The target is an inhibitor I9 domain-containing protein from unclassified Caldilineaceae.

Target sequence: MSNEGHKKIPLALQRRIEGAPGETVYLLLHVSETGPAQIAAIERAGYVVRHETSIIPCYAVSGPARGLQALAEEAWLDRVEEDGTVQTMKQ

Starting nanobody, numbered sequentially like the target: QVQLQESGGGLVQAGGSLRLSCVASGRTIHSSYLVWFRQAPGKERKFVAAILSRSEYYAESVKGRFTISRDNAKNTVHLQMNSLKPEDTAVYYCHSANFFLDEEYWGKGTQVTVSS

Here is the predicted structure of the unmutated complex.
Amino acid sequence: MSNEGHKKIPLALQRRIEGAPGETVYLLLHVSETGPAQIAAIERAGYVVRHETSIIPCYAVSGPARGLQALAEEAWLDRVEEDGTVQTMKQ
Amino acid sequence: QVQLQESGGGLVQAGGSLRLSCVASGRTIHSSYLVWFRQAPGKERKFVAAILSRSEYYAESVKGRFTISRDNAKNTVHLQMNSLKPEDTAVYYCHSANFFLDEEYWGKGTQVTVSS
């Protein structure tokens, strides 16, 4: 993953990619553009698009942590956040 | 279940300020996305501002004048509206969603009227 790709991903999530690449993560993808091409790339990276909104340029997705290695290189991906709510309620 | 209650609307002169509040009951909203919409008479509902985690989003028409903020201790989101214009006159609605739990909620709305 490039230096620019690393800047999009919180350090804790980068460690998850390295240590548990197959673990399911619940992510908010902040994007500069939306559309079928973005959805296709997200799905190709192994993610399910759980929600897309026309109001905020953001996709809510779930899937393996390693999928961020490919997505981080996409020019339209600005920033990744992990949603802690689902992780707390997974118990 | 969550209920949203808006407050802080009213009548104000152009150039004035108002602070809207959206209080959630039932569940914390700190990890949910919350959006302010507004609807002028006879118009469709329009996006105003949103807060999602640490990210804030604004409609271009309010950028620099409105500020959205969250007070997790009070389970409340605020919309600080400065430099109000007559075109800001609308009913302002609070909307909360959690995309991973497939939940969304709407408030009843609060009227903001900006006179010239």

All structures and binding outcomes here are computational estimates, and none has been measured.

## Mutant 1: Y57L

In the binder's CDR2, Y57 hydrogen-bonds to target H30 and lies against I56 and P57. With leucine there, the mutant ranks lower than the starting design. No reliable bound structure emerges, but losing the ring and its hydroxyl is a plausible cause.

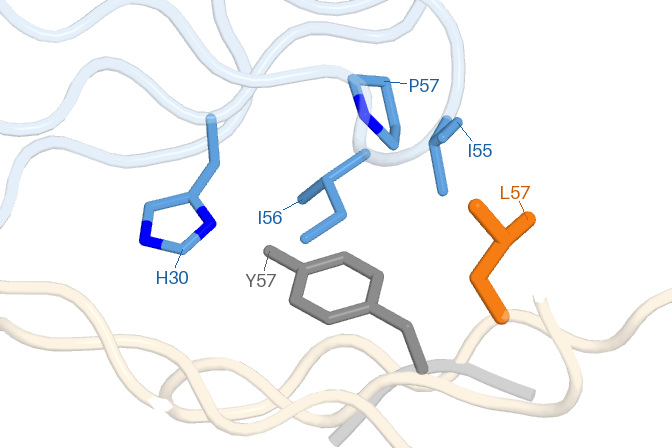
Y57L near target H30, I56 and P57, with the old side chain gray, the new one orange and target residues blue. These views use one predicted model apiece and draw its polar contacts as dashes; the text follows the consensus of the predictions, so the two can differ.

## Mutant 2: F99S/L101Q

In CDR3, F99 rests on target H51 and A60, and L101 on target M89. Making both polar is expected to hurt. The binder's placement becomes uncertain, perhaps because nonpolar contact is lost, and neither edit can be singled out.

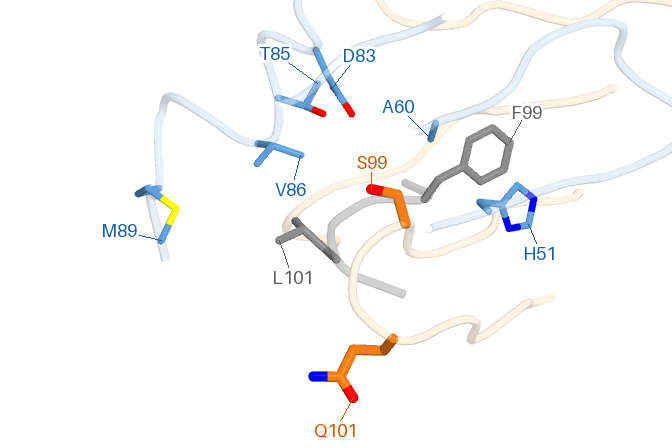
F99S/L101Q near target H51, A60 and M89.

## Mutant 3: S55L/F99H

These edits replace CDR2's S55, which hydrogen-bonds to target R79, and the F99 ring beside target H51 and A60. The pair scores below the starting design. Again the complex is too uncertain to read, though leucine's side chain cannot hydrogen-bond and histidine is more polar than phenylalanine.

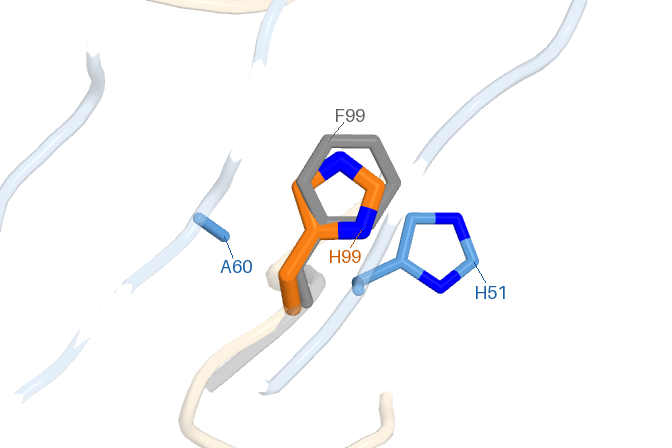
F99H beside target H51 and A60.

## Mutant 4: Y33L

Y33, in CDR1, leans on target I56. Leucine is predicted to boost binding, and this becomes the best design so far. L33 reaches both I55 and I56 of the target, while binder S31 and N98 gain hydrogen bonds to target T85. A smaller aliphatic side chain probably fits this hydrophobic loop better.

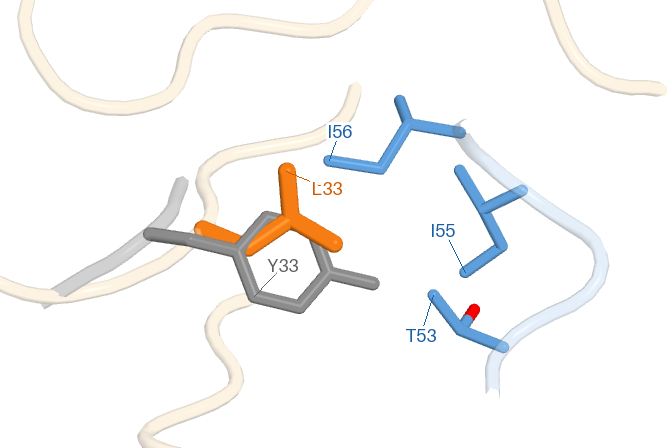
Y33L beside target T53, I55 and I56.

## Mutant 5: L52I

CDR2's L52 touches target L28 and I56. Its isomer isoleucine ranks about level with the best design so far and is not kept. Both contacts persist, suggesting that either shape fits, although binder S31 loses its bond to the target T85 backbone.

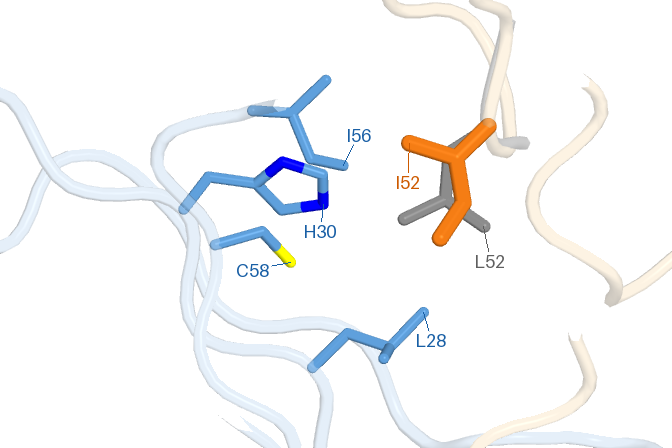
L52I beside target L28 and I56.

## Mutant 6: A97E/F100W

In CDR3, A97 makes no lasting target contact, while F100 sits among target Y26, L28, R50, A60, D83 and V86. The mutant is expected to be a stronger binder, and both edits are carried forward. E97 hydrogen-bonds to target H51 and T53. W100 trades target L28 for L27 and V61, and its ring NH can supply the new hydrogen bond to D83. These gains apparently outweigh lost contacts with target T85, but the credit cannot be divided.

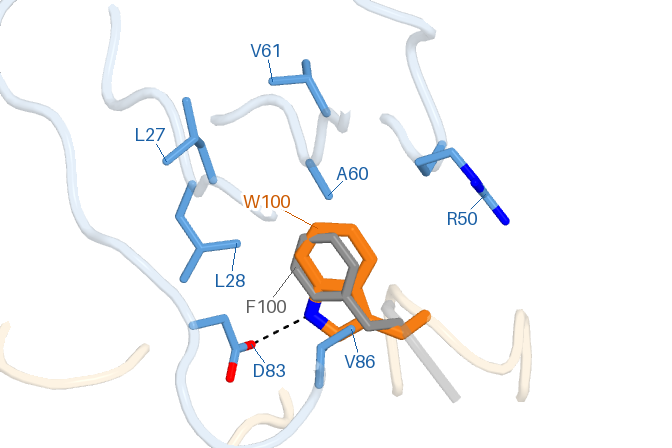
F100W among target L27, R50, A60, V61, D83 and V86.

## Mutant 7: S53K/S55D

CDR2's S53 and S55 hydrogen-bond to target E81 and R79, respectively. Charging both is expected to help, giving a new best design so far. K53 lies along target L28 and E81 and forms a salt bridge with D83. D55 forms another with target R79, despite the like charge of E81 nearby. Charge complementarity likely explains the pair's gain.

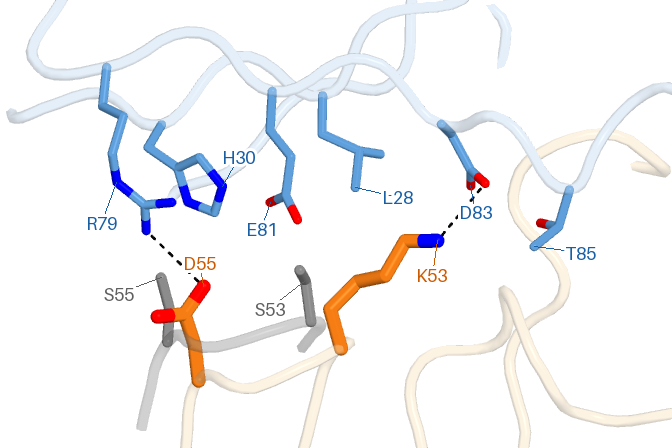
S53K/S55D facing target R79, E81 and D83.

## Mutant 8: D55M

Methionine replaces the binder's D55, salt-bridge partner of target R79. The mutant ranks lower and is dropped. M55 touches target H30 and R79, and binder R54 and Y57 gain hydrogen bonds, but these seem not to repay the lost charge pair.

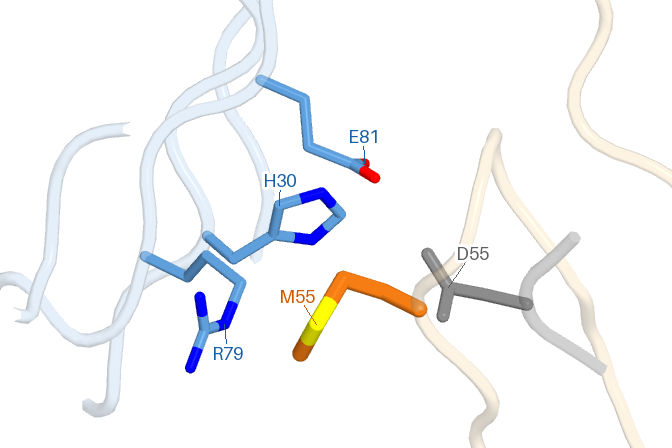
D55M near target H30, R79 and E81.

## Mutant 9: K53A/E97L

Binder K53 pairs with target D83, and E97 hydrogen-bonds to target H51 and T53. Replacing both is predicted to diminish binding sharply. A53 only grazes target E81, and L97 meets H51 without bonding. Losing polar interactions at both sites probably matters, in unknown proportions.

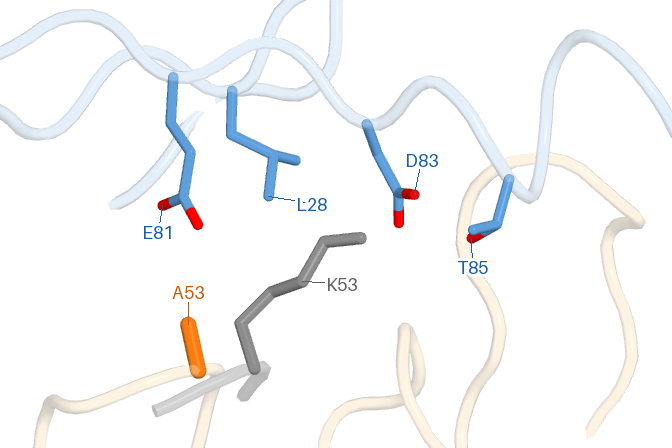
K53A near target L28, E81 and D83.

## Mutant 10: F99E

Binder F99 now covers target L28, H51, T53 and A60. Glutamate scores far below the best design so far. E99 retains only H51 and A60, and binder D102 loses its hydrogen bond to target H51. A charge is likely costly on this partly nonpolar surface.

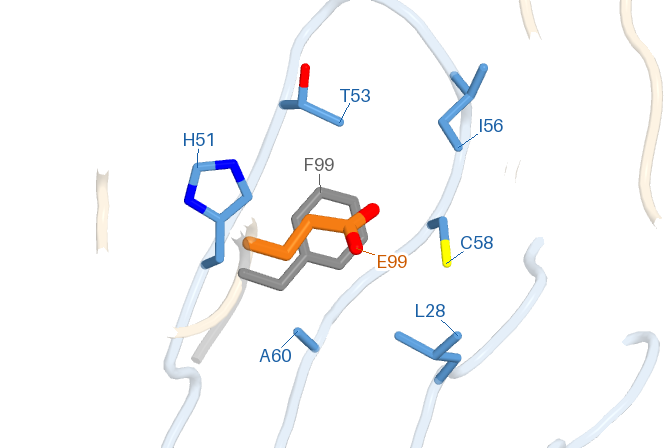
F99E near target L28, H51, T53 and A60.

## Mutant 11: K53R

Binder K53 contacts target L28 and E81 and pairs with D83. Arginine leaves predicted binding essentially unchanged, so lysine stays. R53 forms salt bridges with both target acids, yet the extra one brings no evident gain. Either long, positive side chain seems adequate.

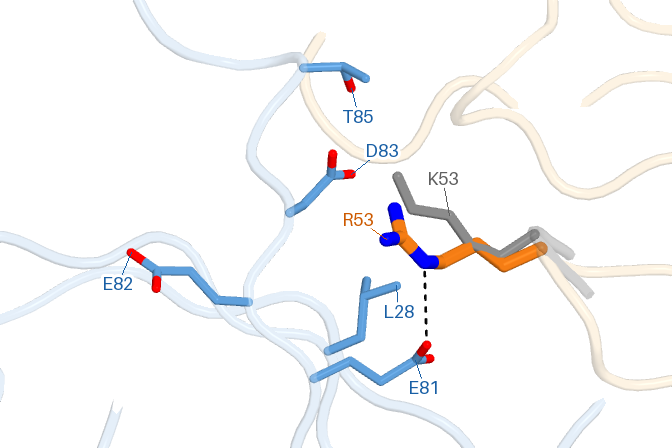
R53 after the K53R edit, facing target L28, E81 and D83.

## Mutant 12: S31G/L33Y

In CDR1, S31 brushes target D83 and T85, while L33 contacts target I55 and I56. This mutant is expected to be a much weaker binder. G31 just skims T85, and the restored tyrosine keeps only I56. Binder V35 also loses target I55, and E97 and F99 lose target T53. This agrees with the earlier preference for leucine, though glycine may contribute.

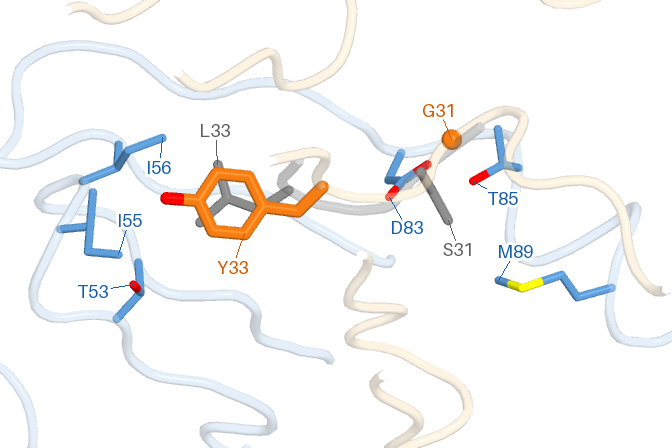
S31G/L33Y near target I55, I56, D83 and T85.

## Mutant 13: S31R/F99H

Binder S31 has only glancing contact with target D83 and T85, whereas F99 spans target L28, H51, T53 and A60. The double edit is expected to hurt and is not kept. R31 rests on target T85, and H99 loses T53 but hydrogen-bonds to target D83. Histidine's polarity may be unfavorable, but arginine could also be responsible.

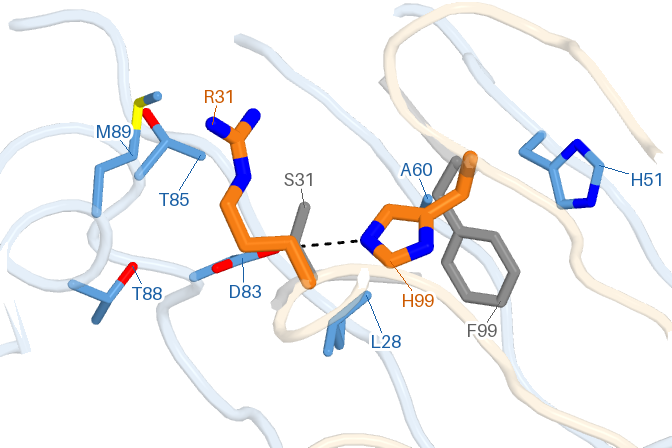
S31R/F99H near target H51, A60, D83 and T85.

## Mutant 14: D55L

Leucine now replaces binder D55 opposite target R79. The mutant ranks far lower than the best design so far. L55 hardly reaches target H30 or R79. Like methionine it forfeits the salt bridge, and it apparently offers less contact in return.

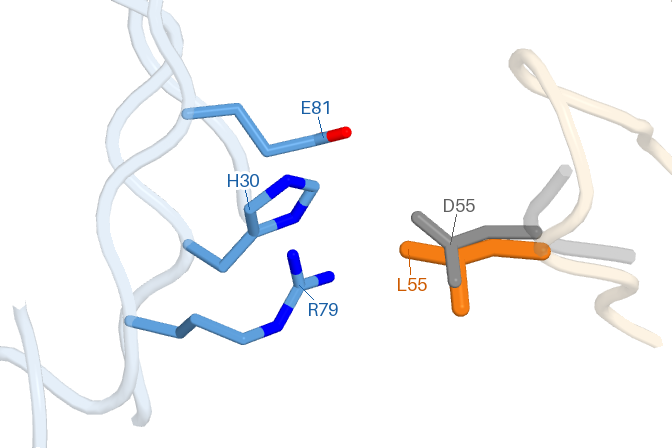
D55L near target H30, R79 and E81.

## Mutant 15: W100E

Binder W100 nestles among target Y26, L27, R50, A60, V61 and V86 and hydrogen-bonds to D83. Glutamate is predicted to diminish binding greatly. E100 keeps only a faint contact with target R50. That potential charge partner seems no substitute for filling a largely hydrophobic site.

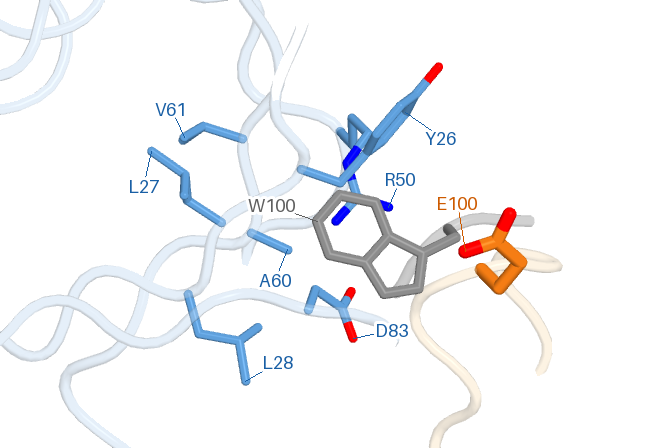
W100E among target Y26, L27, R50, A60, V61 and D83.

## Mutant 16: F99T

Threonine replaces the binder's F99 ring over target L28, H51, T53 and A60. It scores below the best design so far. T99 touches only H51, and although binder S31 gains hydrogen bonds, L33 loses target I55 and E97 its bond to target T53. A small, polar side chain probably suits this surface poorly.

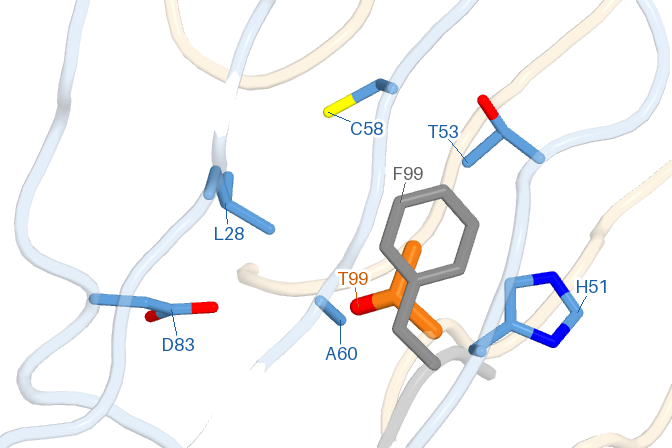
F99T near target L28, H51, T53 and A60.

## Mutant 17: F99V

Valine replaces the same binder ring, again over target L28, H51, T53 and A60. This edit is predicted to boost binding and is kept. V99 touches just H51 and A60. Binder S31 gains a hydrogen bond to target D83, L33 shifts from target I55 to T53, and E97 bonds to the target S54 backbone instead of T53. Valine resembles threonine with a methyl in place of the hydroxyl, so nonpolar character seems to matter more than size. The contacts do not fully explain its advantage over phenylalanine.

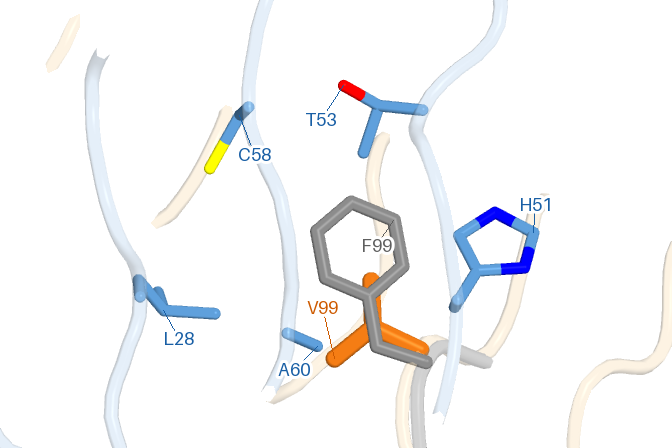
F99V beside target H51 and A60.

## The resulting design

The best design overall carries Y33L/S53K/S55D/A97E/F99V/F100W. It ranks far higher than the start, and its interface is predicted with confidence.

Final sequence: QVQLQESGGGLVQAGGSLRLSCVASGRTIHSSLLVWFRQAPGKERKFVAAILKRDEYYAESVKGRFTISRDNAKNTVHLQMNSLKPEDTAVYYCHSENVWLDEEYWGKGTQVTVSS

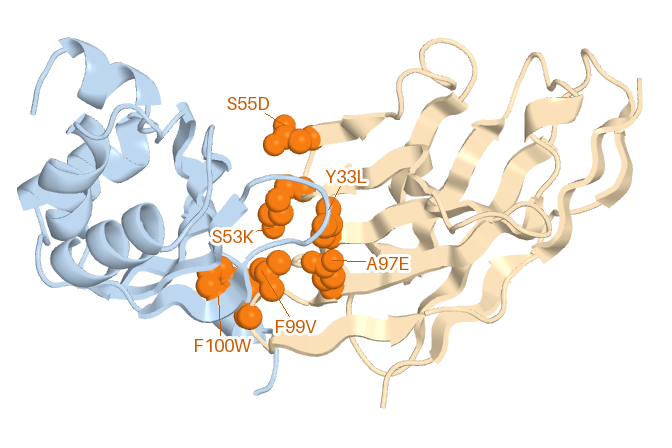
The final complex, with the target pale blue, the binder pale orange and side chains that differ from the start as orange spheres.

## What the target wants

The predictions favor a large aromatic at binder position 100, filling the site around target Y26, L27, A60, V61 and V86, with valine at binder 99 against target H51 and A60. They favor leucine over tyrosine at binder 33, and accept leucine or isoleucine at 52. Both positions touch target I56, as does binder Y57, which is better retained than changed to leucine. Binder V35, F37 and F47 cover target I55, though none was varied.

Around these hydrophobic contacts, the predictions favor lysine or arginine at binder 53 for target D83, and aspartate at binder 55 for target R79. Glutamate at binder 97 supplies hydrogen bonds to target H51 and S54, although it was never tested alone. The choices to avoid, as modelled, are polar or charged side chains at binder 99, glutamate at 100, nonpolar replacements at 55, and removing the charges at 53 and 97 together.